Scientist: The target is a rubrerythrin diiron-binding domain-containing protein from unclassified Candidatus Aminicenantes, possibly just one domain of it: MIINLNEIESFSPKEIISLAFHSEVKAEQVYLFLKEKIKNKLLRRKLDFLGYEEARHAELLKRFFNQKYPQESMPSPKISFWPEGKVSLTKSSSIKDLFIQALENEKIFENFYLSVSRLMKSPPLRHVFKYLSRVERTHYFIIKTELDLLEKFPDYYQVEDFHFGDELVHIGP

The starting design is a 76-residue minibinder: MTVKERIYVIIEILKVVVMMLESSRASTFEALFDKFYEGKDVSVSNIIKSLEKTKEKLQKAIDGLEALRDEGVFPR

Where do they meet?

Colleague: The binder lays its first helix across the target's helices and loops. One end lies by the target's D155, Y156 and V159, the middle passes K46, F49 and R56, and the other end reaches L60, R63 and F64. All the structures and binding effects here come from evaluating computer models, with nothing measured. Each mutant is compared with the template, the best design up to that point.

Scientist: What happens with I11→L and R25→Y together, in the binder's first helix?

Colleague: That mutant ranks far worse. In the template, I11 rests against the target's Y156, and R25 grazes its Y131, R134, V135 and T138. The mutant has no reliable modelled pose, so its contacts can't tell us which swap is responsible.

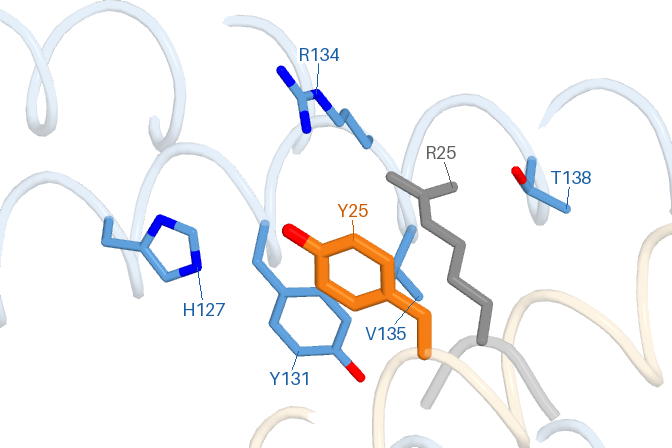
R25→Y near the target's Y131, R134, V135 and T138, with the old side chain gray, the new one orange and target residues blue. Each close-up shows one of several predicted models, with close polar atoms joined by dashes; the text counts only contacts that most of the models share.

Scientist: And F29→Y, further along that helix?

Colleague: Predicted binding is essentially unchanged. F29 lies against the target's L60, V128 and Y131, and tyrosine keeps L60 and Y131 but loses V128. Elsewhere, the binder's K15 and M19 lose touch with T145 and I142. The added hydroxyl seems tolerated without offering anything, and F29 stays.

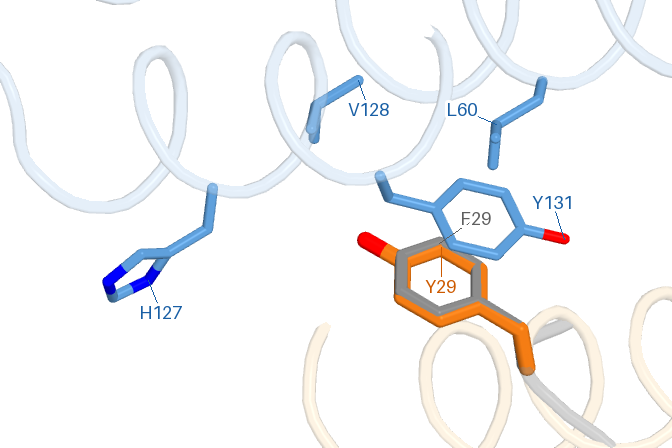
F29→Y beside the target's L60, H127, V128 and Y131.

Scientist: What does E12→Q do?

Colleague: It is predicted to diminish binding sharply. The binder's E12 forms a salt bridge with the target's K46, hydrogen-bonds to Y156 and touches F164. With glutamine, no dependable pose emerges. The side chains are similar in size, so the negative charge is probably what matters.

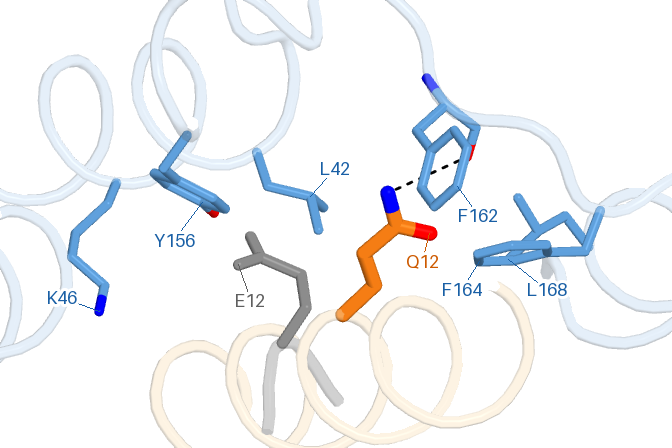
E12→Q among the target's L42, K46, Y156, F162 and F164.

Scientist: How about a much bigger side chain, with S27→W?

Colleague: It ranks about the same. The binder's S27 hydrogen-bonds to the target's R56, whereas tryptophan leans on R56, G172 and P173. The binder's S23 also loses its hydrogen bond to R56. New packing may simply offset lost polar contacts, and the template keeps serine.

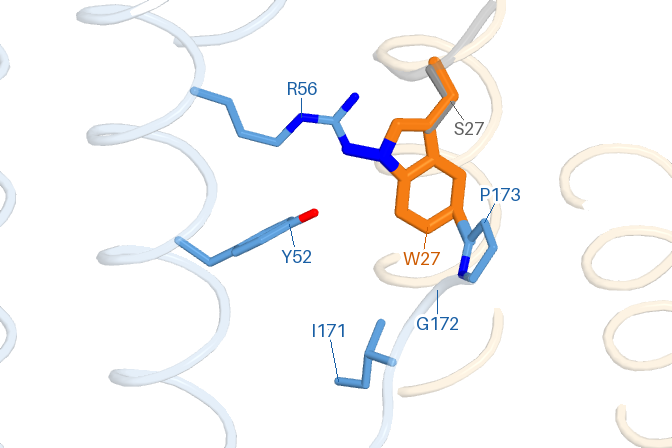
S27→W near the target's Y52, R56, G172 and P173.

Scientist: What about E22→S, in the middle of the helix?

Colleague: Predicted affinity increases. The binder's E22 touches the target's F49 and T138, but puts a negative charge close to its E53. Serine hydrogen-bonds to E53 instead, and the binder's R25 settles against Y131 and V135. Trading repulsion for a hydrogen bond likely explains the gain. S22 joins the template.

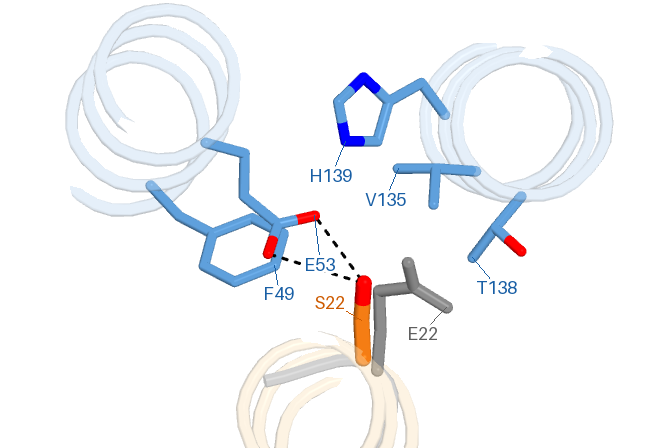
E22→S beside the target's F49, E53, V135 and T138.

Scientist: And Y8→M, near the start of the helix?

Colleague: Predicted binding is greatly reduced. The binder's Y8 fits against the target's F153, D155, Y156 and V159 and hydrogen-bonds to D155. Methionine holds only Y156 and V159. The binder also loses K4's salt bridge to D155 and K15's hydrogen bond to Y156, suggesting that the ring and hydroxyl help seat this whole end.

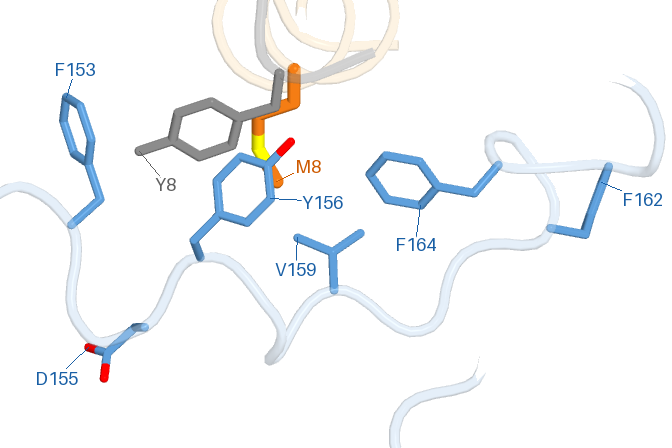
Y8→M among the target's F153, D155, Y156 and V159.

Scientist: How does V16→E fare?

Colleague: It is predicted to boost binding. In the current template, the binder's V16 has no lasting contact with the target. Glutamate is longer and negatively charged, and forms a salt bridge with the target's R45, which plausibly accounts for the improvement. E16 is carried forward.

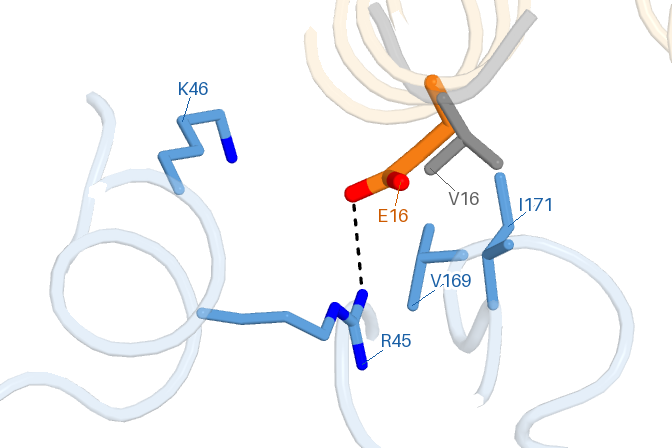
V16→E near the target's R45 and K46.

Scientist: Suppose that position then changes again, with E16→Q?

Colleague: The mutant ranks worse. Glutamine touches the target's L168 but gives up the salt bridge to R45, and the binder's K15 loses contact with K46. Reach alone appears insufficient without the charge, so E16 stays.

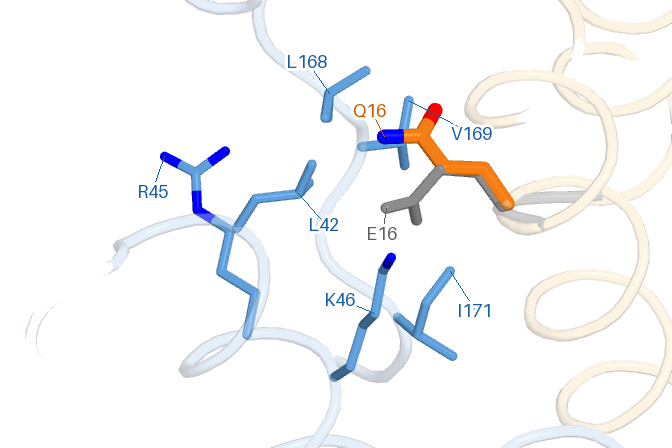
E16→Q near the target's R45, K46 and L168.

Scientist: What about E56→K with K57→L, on the binder's second helix?

Colleague: Predicted affinity hardly moves. Position 56 doesn't engage the target with either side chain. K57 hydrogen-bonds to the backbone of the target's E167, and leucine loses that link, while the binder's Y8 slips off V159. These contacts look dispensable in this pairing, but neither swap is kept.

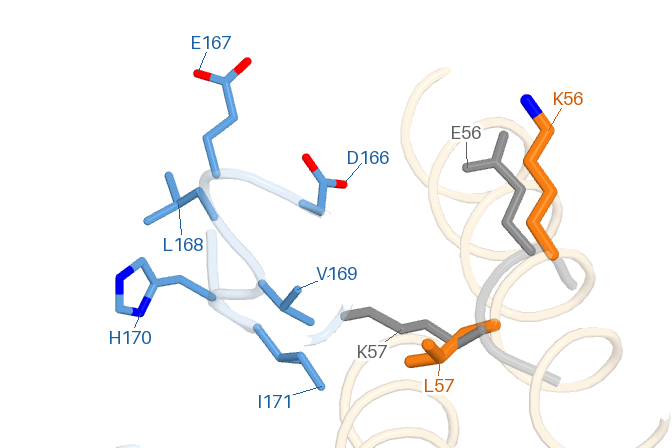
K57→L and E56→K, with the target's stretch from D166 to I171.

Scientist: Back on the first helix, what do M20→S and Y37→I do together?

Colleague: Predicted binding is improved. The binder's M20 only brushes the target's I171, and serine makes no persistent contact. Y37 touches the target's P124 and has a backbone hydrogen bond with Q67; isoleucine keeps that bond and nestles against Q67 instead of P124. These modest shifts don't clearly explain the gain, and neither swap can be credited alone. Both enter the template.

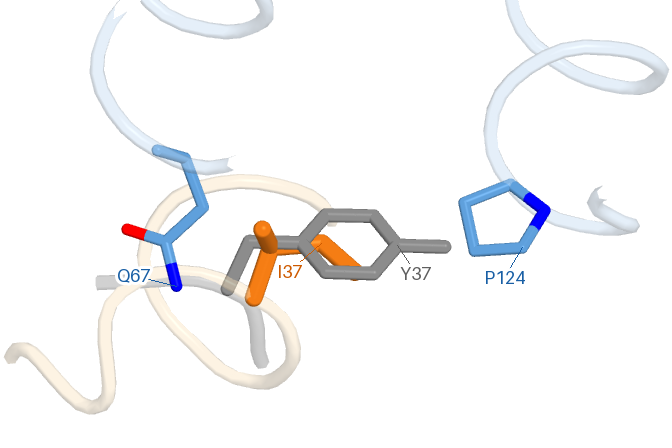
Y37→I beside the target's Q67 and P124.

Scientist: And E16→A combined with F29→Y?

Colleague: Predicted affinity decreases. The binder's E16 bridges to the target's R45 and now also touches L168, while alanine does neither. Tyrosine at 29 again keeps L60 and Y131 but loses V128. F29→Y alone makes little difference on an earlier template, so losing the glutamate is the likelier cause, consistent with E16→Q.

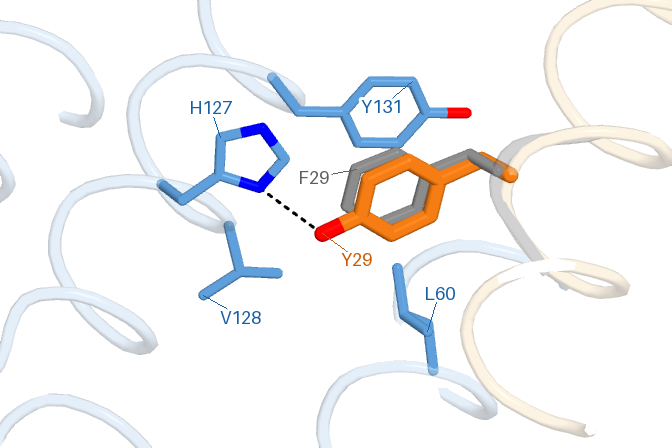
F29→Y, one swap of this pair, by the target's L60, V128 and Y131.

Scientist: What comes of E5→W?

Colleague: It ranks worse. The binder's E5 rests on the target's V159, but tryptophan finds no stable contact, and the binder's E12 loses its backbone hydrogen bond with Y156. The bulky ring may unsettle this end of the helix.

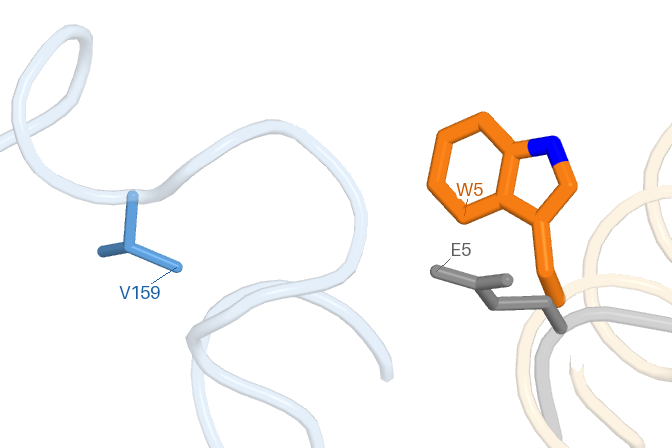
E5→W near the target's V159.

Scientist: And S24→Q?

Colleague: There is no real change in predicted binding. Neither side chain at this binder position engages the target. The binder's Y8 and I13 pick up contacts with the target's F162 and F164, without evident benefit. S24 remains.

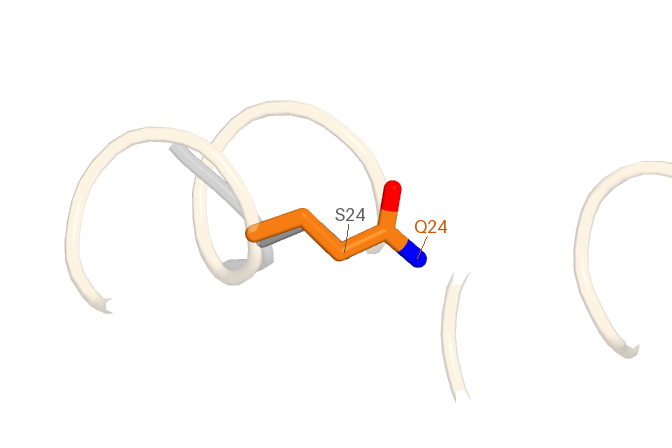
S24→Q, with no target residue close enough to be drawn.

Scientist: What does F33→Q do?

Colleague: Predicted affinity decreases steeply. The binder's F33 presses against the target's L60, R63 and F64, whereas glutamine merely skims L60 and F64. A polar amide is probably a poor substitute for a broad ring on this largely hydrophobic patch.

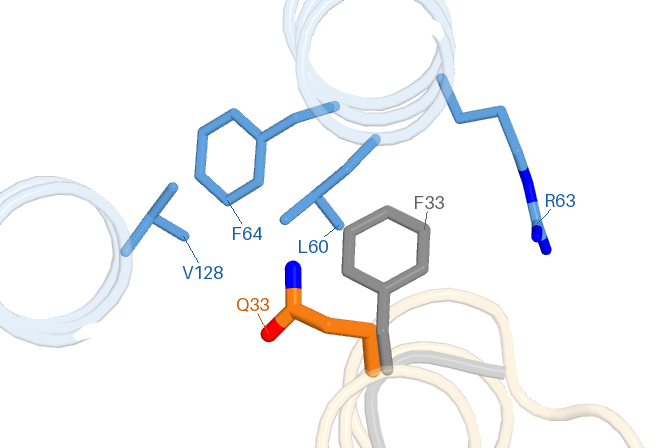
F33→Q against the target's L60, R63, F64 and V128.

Scientist: How about M19→I?

Colleague: That swap is predicted to diminish binding. Both side chains touch the target's K46 and F49. The binder's E16 gains a salt bridge to K46, while its S23 loses the hydrogen bond to R56. The contacts don't settle the cause, though branched isoleucine may fit less comfortably than flexible methionine.

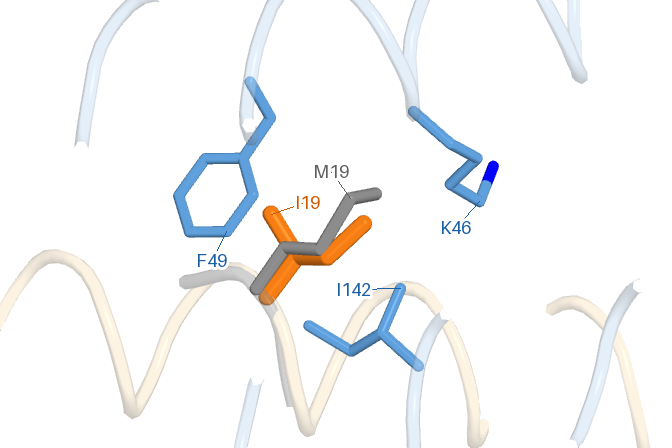
M19→I beside the target's K46, F49 and I142.

Scientist: What happens with K15→Q?

Colleague: The mutant ranks level with the template. The binder's K15 has a salt bridge with the target's E146, hydrogen-bonds to Y156 and Y157, and touches T145 and the similarly charged K46. Glutamine keeps T145 and hydrogen-bonds to E146. Relief from repulsion may balance the lost bonds. K15 stays.

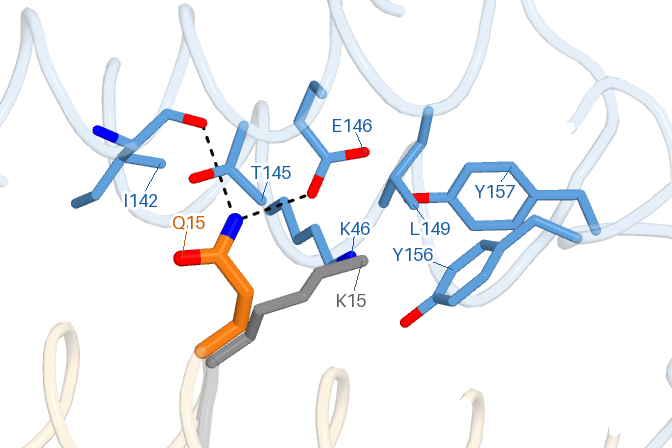
K15→Q among the target's K46, T145, E146, Y156 and Y157.

Scientist: And I13→M together with K15→L?

Colleague: This mutant ranks much worse. The binder's I13 has no regular partner, while methionine reaches the target's I171. Leucine at 15 keeps only T145, losing the polar links to E146, Y156 and Y157. Since glutamine is tolerated, position 15 may need a hydrogen-bonding side chain, but I13→M could contribute too.

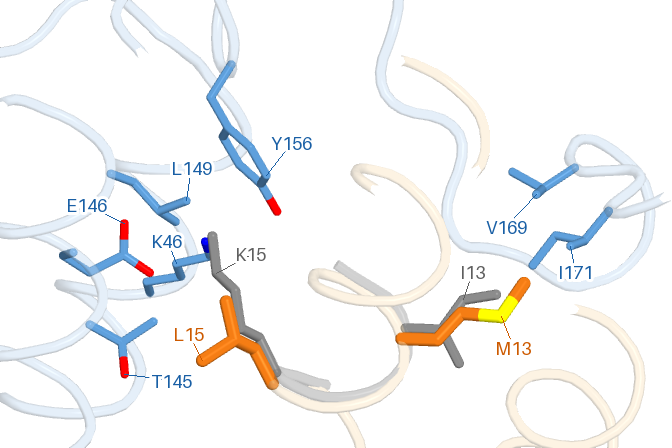
K15→L and I13→M near the target's K46, T145, E146, Y156 and I171.

Scientist: Which design comes out best overall?

Colleague: The template carrying V16→E, M20→S, E22→S and Y37→I. It ranks far better than the starting design, and its interface is predicted with confidence: MTVKERIYVIIEILKEVVMSLSSSRASTFEALFDKFIEGKDVSVSNIIKSLEKTKEKLQKAIDGLEALRDEGVFPR

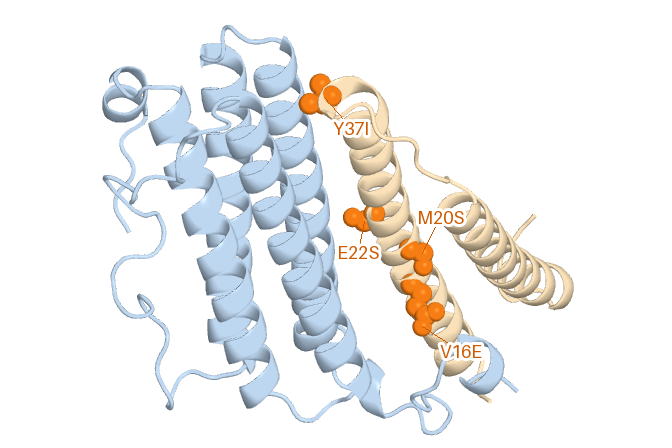
The final complex, with the target pale blue, the binder pale orange and the side chains that differ from the start as orange spheres.

Scientist: So what does this target want from a binder?

Colleague: The predictions favor a long helix with aromatic anchors toward both ends: the binder's Y8 by the target's F153, D155 and Y156, and F33 on its L60 and F64. Nearby, position 29 accepts phenylalanine or tyrosine.

Between the anchors, they favor matched charges. Glutamates at binder positions 12 and 16 pair with the target's K46 and R45, while a small, neutral serine at 22 suits its E53. Position 15 takes lysine or glutamine facing E146, and 19 prefers methionine to isoleucine against F49. The binder's E30, D34 and E38 also pair with the target's R56 and R63, though no mutant tests them. S20 and I37 are favored as a pair, and positions 24 and 27 show some latitude.

The predictions argue against neutralizing E12 or E16, placing an acid beside the target's E53, replacing the ring at 8 with methionine or at 33 with glutamine, and putting tryptophan at 5. They also disfavor I11→L with R25→Y, and I13→M with K15→L, although the blame within each pair is unresolved.